Designing an antibody against a viral metagenome protein

The target is a nucleotide modification associated domain-containing protein from a viral metagenome, possibly just one domain of it. Its site is a helical surface that mixes charged side chains with aromatic and other nonpolar ones.

Target sequence: MNRVEQMKIVQTSALELFAKKNADYGDAFAKFGVIGVLMRIEDKIQRSLSITKNGVTLVNDEGIRDTLLDLHNYAAMALMLLDETTPVSETMIR

The starting antibody Fv, heavy and light variable domains: VH: EVQLQQSGAELVRPGASVKLSCTASGFGSNNRYTHWVKQRPEQGLEWIGRINTVYSYTEYDPSFQGKATITADTSSNTAYLELSSLTSEDTAVYYCTRGEDSDYKYFAYWGQGTSVTVSS VL: DIQMTQSPASLSASVGETVTITCRASGNIYDEVAWYQQKQGKSPQLLVYNADNLADGVPSRFSGSGSGTQYSLKINSLQPEDFGSYYCQHGSDFPPWTFGGGTKLEVK

Modelled complex:
Amino acid sequence: MNRVEQMKIVQTSALELFAKKNADYGDAFAKFGVIGVLMRIEDKIQRSLSITKNGVTLVNDEGIRDTLLDLHNYAAMALMLLDETTPVSETMIR
Amino acid sequence: EVQLQQSGAELVRPGASVKLSCTASGFGSNNRYTHWVKQRPEQGLEWIGRINTVYSYTEYDPSFQGKATITADTSSNTAYLELSSLTSEDTAVYYCTRGEDSDYKYFAYWGQGTSVTVSS
Amino acid sequence: DIQMTQSPASLSASVGETVTITCRASGNIYDEVAWYQQKQGKSPQLLVYNADNLADGVPSRFSGSGSGTQYSLKINSLQPEDFGSYYCQHGSDFPPWTFGGGTKLEVK
Repeated sequence: MNRVEQMKIVQTSALELFAKKNADYGDAFAKFGVIGVLMRIEDKIQRSLSITKNGVTLVNDEGIRDTLLDLHNYAAMALMLLDETTPVSETMIR
Repeated sequence: EVQLQQSGAELVRPGASVKLSCTASGFGSNNRYTHWVKQRPEQGLEWIGRINTVYSYTEYDPSFQGKATITADTSSNTAYLELSSLTSEDTAVYYCTRGEDSDYKYFAYWGQGTSVTVSS
Repeated sequence: DIQMTQSPASLSASVGETVTITCRASGNIYDEVAWYQQKQGKSPQLLVYNADNLADGVPSRFSGSGSGTQYSLKINSLQPEDFGSYYCQHGSDFPPWTFGGGTKLEVK
């Protein structure tokens, strides 16, 4: 199986998870704009690092696949928001 | 040793504002979120909001939009909760809390709480 | 937004009994649930995270379980120090990260 076919299989799984979570969460990701989606990505990265830090290998963790599918989907969702002209609901100010 | 140290009790009048503080010590640089939680007398816990102290990004429960303002000063490791237009419904203990570095939404560390009493 | 419905609101039990407290989420939270203990006049303390992981230092008589929208905290062989209030909290992907209404566990 070549890498394009492997990517299609992963993206099908990601789409199935997206559809399920979209039914559960609705349009919640749009509430905070792209920045809010990036904060969700940060949360998922920290979860993945926690699994590794606790001595569990990522390959053996049953939850890591779903976490990585969420990361894939959050990047796509950020692109959906960028392709819309929806204003960002919060700006980071320092 | 990690610690969240909160400011002292407040007795305030209706219509005033109050600003509570929460100073963090002993946390690693990757521990980025401070959350605020309200507990009215003999009642449960209410999540108010959080701040990412690195980016000053805030998120609030919609019921606290316009009531609560969360800010931070990274030079002093201090987060603040400002409550405006105080009423008797704001009489509560206010906690600041943080998660572990790896899971910001589970509150492993709590301040001691700040009692706010709104009285005429 | 996710709502957490916790039951029972109060519970009387004796030392040595086993008790179970439940929370129902208004939507699937994918095991992202925590449980807290709060003793009178004290700050809450984390007991369980990710549905079934004990926080450091929590006695093994505490256990969490559940999936989807239904979650439970079980306390085996109650000790005198276990009486107080208990709260569930969801940690789903999006705030607000709300708490259940609480359960007051009192000595019978």

All structures and outcomes here are computed, with each effect judged by comparing predicted interfaces, and none is measured. Numbering runs sequentially along each chain. Antibody residues are marked heavy or light, and all other residues are the target's.

At the start, the heavy chain pairs charges with the target's Arg40, Glu42 and Asp43 and rests on Ile35 and Met39. The light chain covers the stretch from Lys20 to Phe32 and reaches Tyr74. Each variant is made from the best design so far and compared with it.

Q: What happens on changing heavy serine 102 to lysine and light tyrosine 30 to tryptophan?

A: The pair is predicted to be tolerated, without a gain. In CDR-H3, heavy Lys102 trades a hydrogen bond to Ser50 for contact with Arg47. In CDR-L1, light Trp30 keeps the contacts with Lys20, Lys21 and Asp24, but lies against Leu17 instead of Tyr25. These exchanges may roughly balance, and the starting design stays.

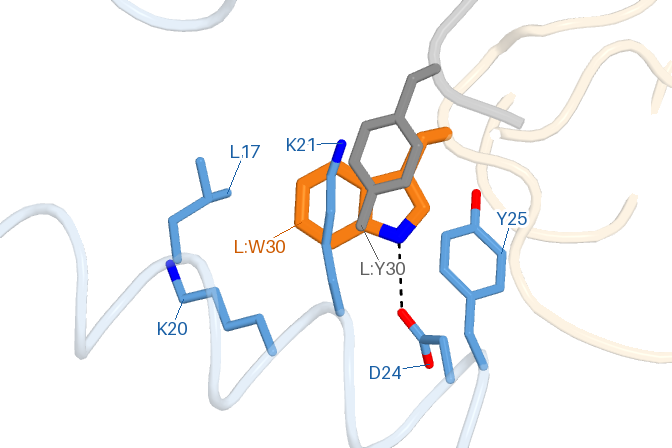
Light tyrosine 30 to tryptophan near Leu17, Lys20, Lys21, Asp24 and Tyr25, with the old side chain gray, the new one orange and the target's residues blue. These views use one predicted model apiece and draw its polar contacts as dashes; some don't hold up in repeat predictions, and the text doesn't count them.

Q: What about heavy tyrosine 33 to tryptophan with heavy lysine 105 to arginine?

A: This variant is more likely to bind, by the model. Heavy Tyr33 in CDR-H1 only grazes the target, whereas the larger tryptophan covers Met39 and Asp43 and hydrogen bonds to Asp43. Heavy Arg105 in CDR-H3 approaches the like-charged Arg47, where lysine had no steady contact, and heavy Tyr55 gains a hydrogen bond to Glu42. Neither edit can be credited alone, and both are carried forward.

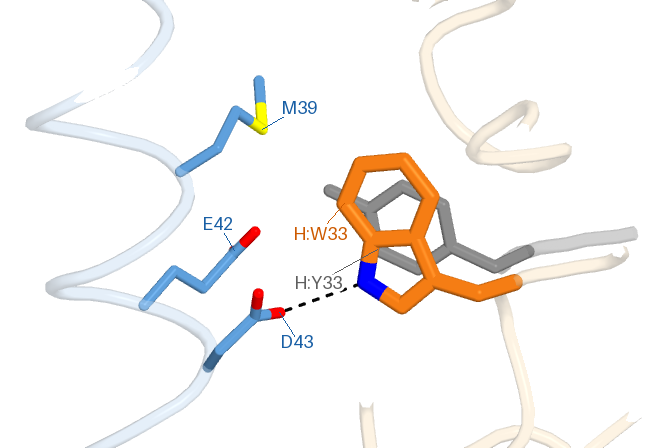
Heavy tyrosine 33 to tryptophan, with Met39, Glu42 and Asp43.

Q: How does heavy tyrosine 57 to phenylalanine fare?

A: It is expected to hurt. This CDR-H2 ring still sits on Ile35 and Met39 and adds Gly36, so its own contacts do not explain the result. Nearby, heavy Tyr55 loses its hold on Glu42, so removing the hydroxyl may subtly reposition the loop. Tyrosine stays.

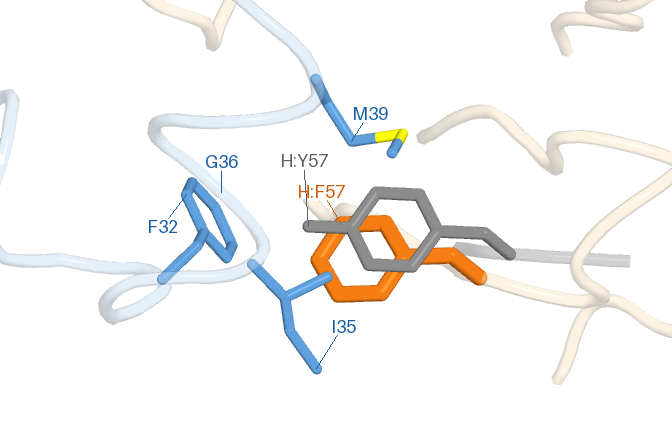
Heavy tyrosine 57 to phenylalanine, with Phe32, Ile35, Gly36 and Met39.

Q: What does heavy tyrosine 104 to tryptophan do?

A: The model predicts little change. Both rings lie against Arg40 and Asp43 from CDR-H3, so extra aromatic surface seems to offer this charged patch nothing new. The edit is not kept.

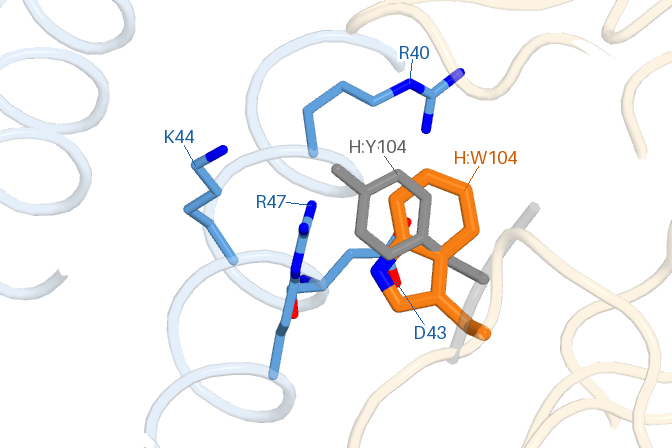
Heavy tyrosine 104 to tryptophan, with Arg40, Asp43, Lys44 and Arg47.

Q: And heavy arginine 32 to tryptophan with light phenylalanine 94 to isoleucine?

A: Together they are predicted to be damaging. Heavy Arg32 in CDR-H1 forms a salt bridge with Glu42, while tryptophan finds no steady partner. Light Phe94 in CDR-L3 nestles among Ala28, Phe29, Val37, Arg40 and Tyr74, but the smaller isoleucine reaches only Tyr25 and Ala28. The antibody also shifts on the target. Either loss could be responsible, and both edits are dropped.

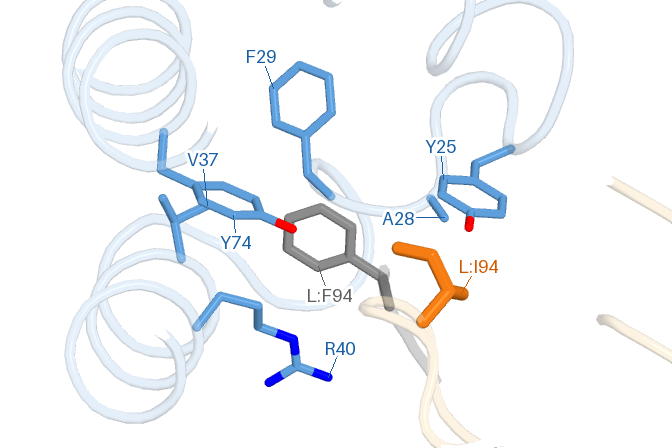
Light phenylalanine 94 to isoleucine, with Tyr25, Ala28, Phe29, Val37, Arg40 and Tyr74.

Q: What follows from heavy asparagine 52 to histidine and heavy tyrosine 104 to histidine?

A: These are predicted to be harmless, though no improvement. Heavy His52 in CDR-H2 turns glancing contacts into packing on Met39 and a hydrogen bond to Glu42. Heavy His104 hydrogen bonds to Asp43 but leaves Arg40, and heavy Tyr55 lets go of Glu42. Gains and losses appear to cancel, and neither edit is kept.

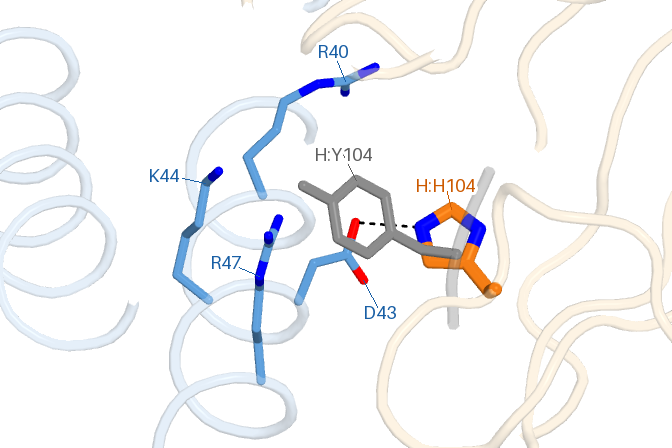
Heavy tyrosine 104 to histidine, with Arg40, Asp43, Lys44 and Arg47.

Q: What if heavy tryptophan 33 to tyrosine accompanies heavy tyrosine 104 to histidine?

A: Predicted binding is about the same. Both new side chains hydrogen bond to Asp43, while giving up the old rings' packing on Met39, Arg40 and Asp43. Polar contacts may compensate for the lost bulk. The best design so far is unchanged.

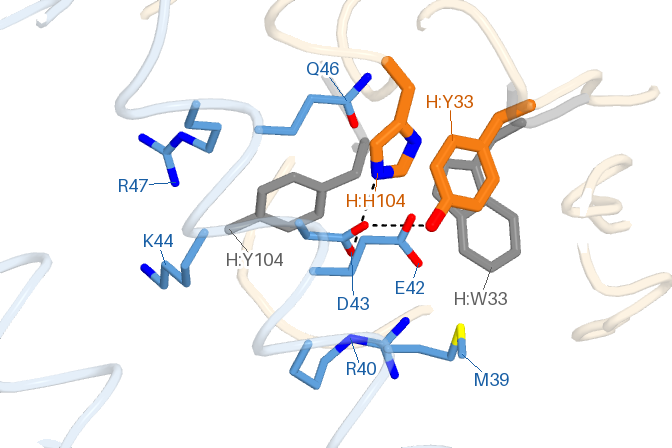
Heavy tryptophan 33 to tyrosine and heavy tyrosine 104 to histidine, with Met39, Arg40, Asp43 and Arg47.

Q: How does heavy tyrosine 104 to glutamate compare?

A: It is predicted to be advantageous. Where tyrosine simply rests on Arg40 and Asp43, glutamate forms salt bridges with Arg40 and Arg47, despite the nearby negative charge of Asp43. Since tryptophan and the histidine variants bring no gain, charge pairing is the likely reason. This single edit is carried forward.

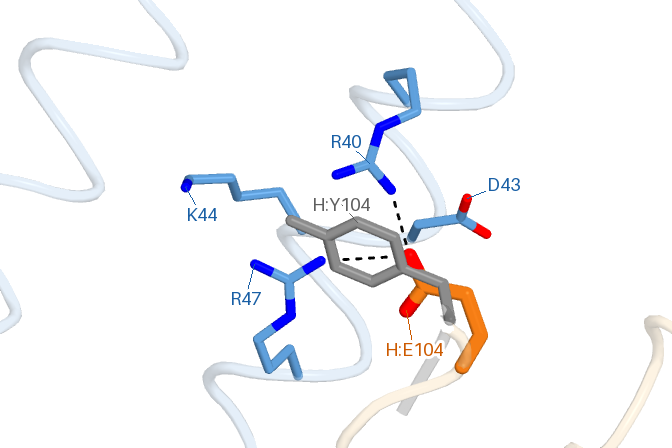
Heavy tyrosine 104 to glutamate, with Arg40, Asp43, Lys44 and Arg47.

Q: What comes of heavy asparagine 30 to phenylalanine with light glycine 27 to proline?

A: The combination is expected to help. Both original residues, in CDR-H1 and CDR-L1, scarcely reach the target. Heavy Phe30 now lies against Gln46 and Lys53, and light Pro27 against Asp24 and Tyr25, where it may also stiffen its loop. Heavy Glu59 takes over the salt bridge to Arg40 from heavy Glu104. Both edits join the best design so far.

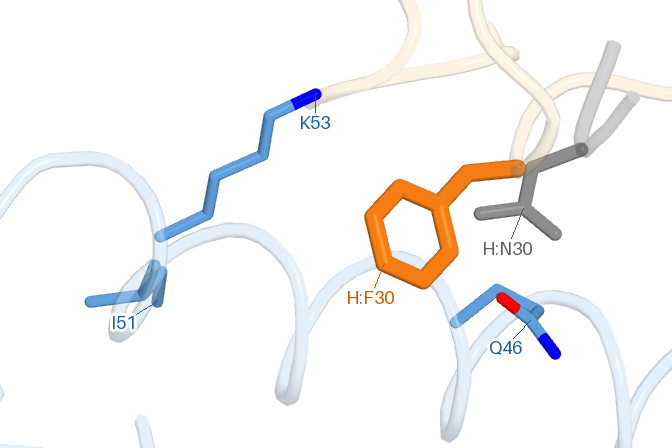
Heavy asparagine 30 to phenylalanine, with Gln46, Ile51 and Lys53.

Q: What about heavy phenylalanine 30 to asparagine with light tryptophan 97 to glutamate?

A: The model finds this pair tolerated, with no advantage. Heavy Asn30 gives up the packing on Gln46 and Lys53. Light Trp97 in CDR-L3 only brushes Arg40, and glutamate makes no steady contact. This hints that light Pro27 matters more than heavy Phe30, although the second edit clouds the comparison. Neither change is adopted.

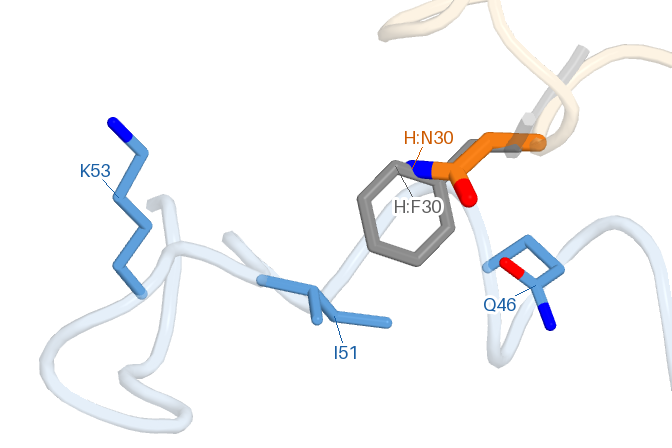
Heavy phenylalanine 30 to asparagine, with Gln46, Ile51 and Lys53.

Q: How do heavy arginine 32 to methionine and heavy glutamate 59 to tyrosine fare?

A: They are predicted to be severely damaging. Heavy Met32 loses the salt bridge to Glu42. Heavy Tyr59 in CDR-H2 still touches Phe32 but cannot pair charges with Arg40. Heavy Glu104 switches from Arg47 to Arg40, apparently without making up the loss. Removing both charged partners probably explains the drop, and both edits are discarded.

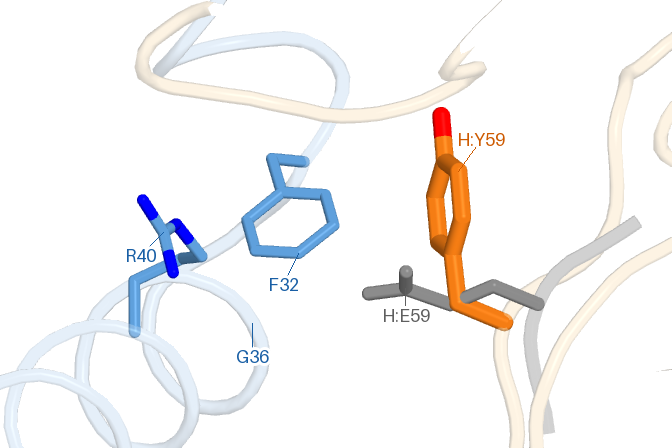
Heavy glutamate 59 to tyrosine, with Phe32, Gly36 and Arg40.

Q: What happens with heavy asparagine 52 to histidine and light proline 27 to glycine?

A: This variant is less likely to bind, by the model. Heavy position 52 makes only faint contact with either side chain, while light Gly27 loses the proline's packing on Asp24 and Tyr25. Heavy His52 is tolerated in an earlier pair, so losing proline is the likelier cause. The variant is set aside.

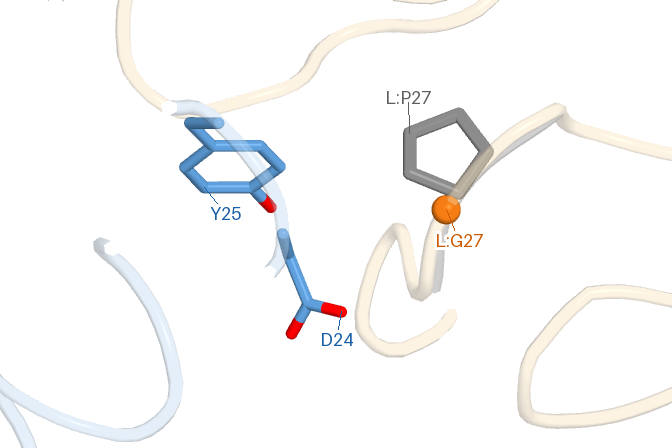
Light proline 27 to glycine, with Asp24 and Tyr25.

Q: And heavy serine 102 to proline with light proline 95 to alanine?

A: The prediction is that they are harmful. Heavy Pro102 touches Arg47 and Ser50 but loses the backbone hydrogen bond to Ser50, and heavy Asp103 and heavy Glu104 come away from Arg47. In CDR-L3, light Ala95 largely loses the proline's contact with Phe32. Either edit could alter a loop's shape, and neither is kept.

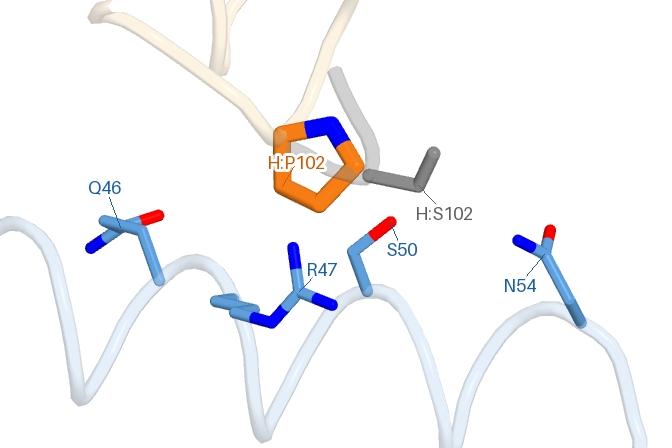
Heavy serine 102 to proline, with Gln46, Arg47, Ser50 and Asn54.

Q: What do light proline 27 to valine and light isoleucine 29 to arginine do?

A: They are expected to hurt. Light Val27 retains the contacts with Asp24 and Tyr25, and light Arg29 hydrogen bonds to Tyr25, which isoleucine only skims. These contacts do not explain the decline. Light Tyr30 loses its packing on Asp24, perhaps reflecting a disturbed CDR-L1. Both edits are left behind.

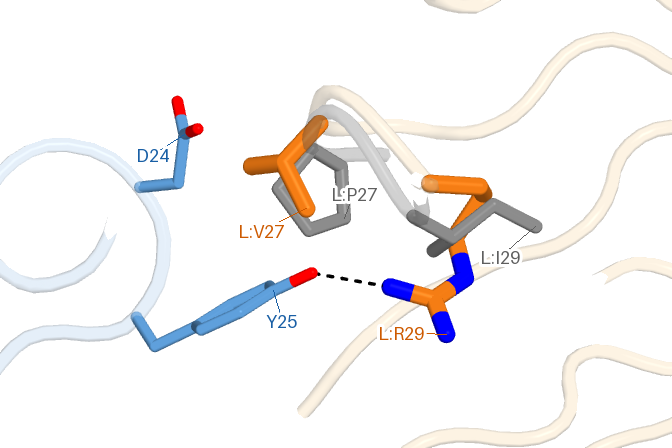
Light proline 27 to valine and light isoleucine 29 to arginine, with Asp24 and Tyr25.

Q: What results from heavy glutamate 59 to leucine with heavy arginine 105 to tyrosine?

A: This pair is predicted to be very harmful. Heavy Leu59 touches Phe32 and Met39 but forfeits the salt bridge to Arg40, and heavy Tyr105 loses the arginine's contact with Arg47. Both large declines involve replacing heavy Glu59, which points to its charge, though it is never changed alone. Neither edit is retained.

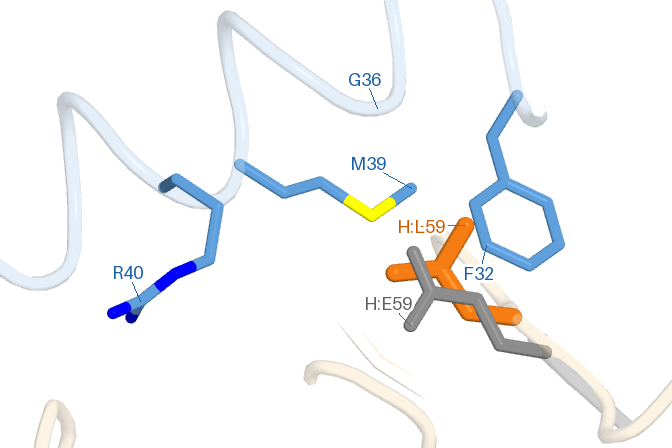
Heavy glutamate 59 to leucine, with Phe32, Gly36, Met39 and Arg40.

Q: How about heavy tryptophan 33 to tyrosine with light aspartate 52 to asparagine?

A: The model expects no real difference. Heavy Tyr33 loses Met39 but still packs against and hydrogen bonds to Asp43, suggesting that either ring serves. Light position 52 in CDR-L2 has no steady contact before or after. The best design so far stands.

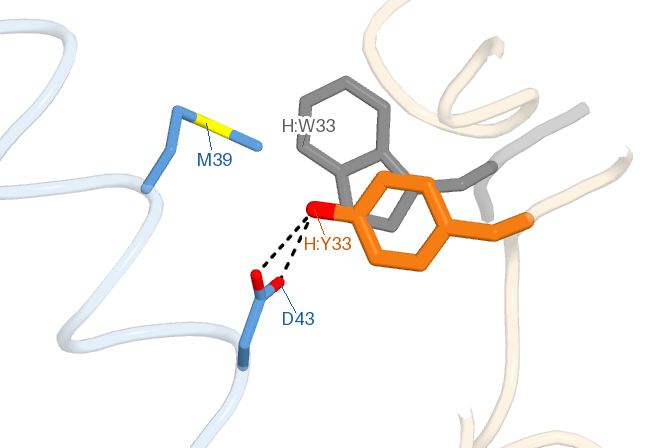
Heavy tryptophan 33 to tyrosine, with Met39 and Asp43.

Q: What is the effect of heavy arginine 105 to aspartate with light proline 27 to histidine?

A: Binding is predicted to suffer. Heavy Asp105 replaces a like-charge contact with salt bridges to Arg40 and Arg47, but heavy Glu59 loses its own bridge to Arg40. Light His27 keeps Asp24 and loses Tyr25. The acids may compete for one arginine, or the missing proline may be responsible. Neither edit is carried forward.

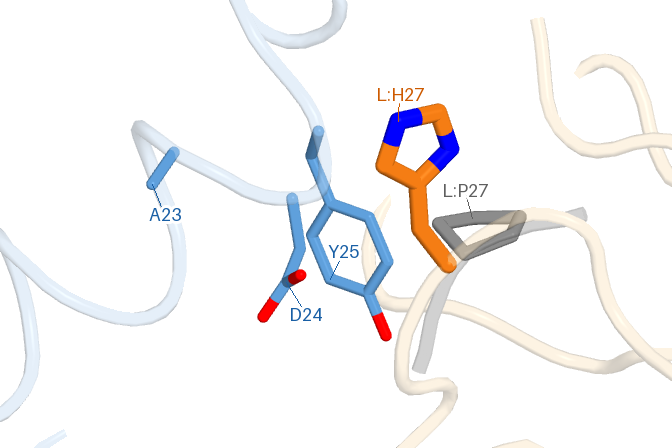
Light proline 27 to histidine, with Ala23, Asp24 and Tyr25.

The best design overall carries heavy asparagine 30 to phenylalanine, heavy tyrosine 33 to tryptophan, heavy tyrosine 104 to glutamate, heavy lysine 105 to arginine and light glycine 27 to proline. The model is confident of its interface and rates it far more likely to bind than the start.

Final design: VH: EVQLQQSGAELVRPGASVKLSCTASGFGSFNRWTHWVKQRPEQGLEWIGRINTVYSYTEYDPSFQGKATITADTSSNTAYLELSSLTSEDTAVYYCTRGEDSDERYFAYWGQGTSVTVSS VL: DIQMTQSPASLSASVGETVTITCRASPNIYDEVAWYQQKQGKSPQLLVYNADNLADGVPSRFSGSGSGTQYSLKINSLQPEDFGSYYCQHGSDFPPWTFGGGTKLEVK

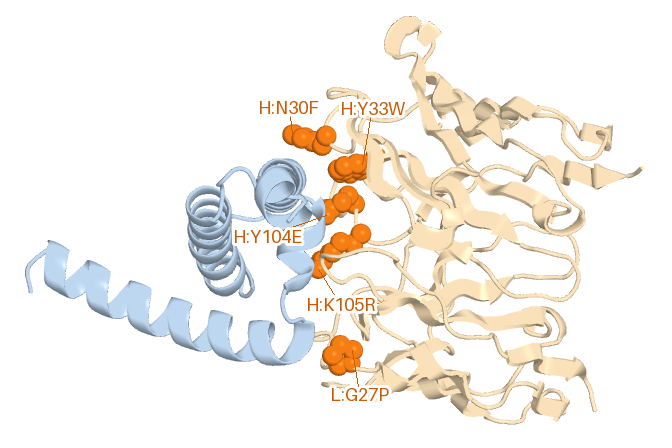
The whole final complex, with the target pale blue, the antibody pale orange and the side chains that differ from the start as orange spheres.

On the charged part of this target, the predictions favor well-placed opposite charges: heavy Glu59 for Arg40, heavy Glu104 for Arg47 and heavy Arg32 for Glu42. Asp43 meets heavy Arg50, a position left unvaried, and a hydrogen-bonding ring at heavy 33, either tryptophan or tyrosine. Heavy 57 does better as tyrosine than phenylalanine over Ile35 and Met39, while heavy Phe30 appears optional.

On the light chain, they favor proline at 27 against Asp24 and Tyr25, phenylalanine at 94 among Ala28, Phe29, Arg40 and Tyr74, and proline at 95 against Phe32. Tyrosine or tryptophan seems acceptable at light 30. Most of these preferences rest on paired edits and remain inferences.

The predictions argue against neutral replacements for heavy Glu59 or heavy Arg32, a smaller side chain at light 94, and removing either light-chain proline. They also give reason for caution over proline at heavy 102 and replacing heavy Arg105, even with an acid that forms new salt bridges.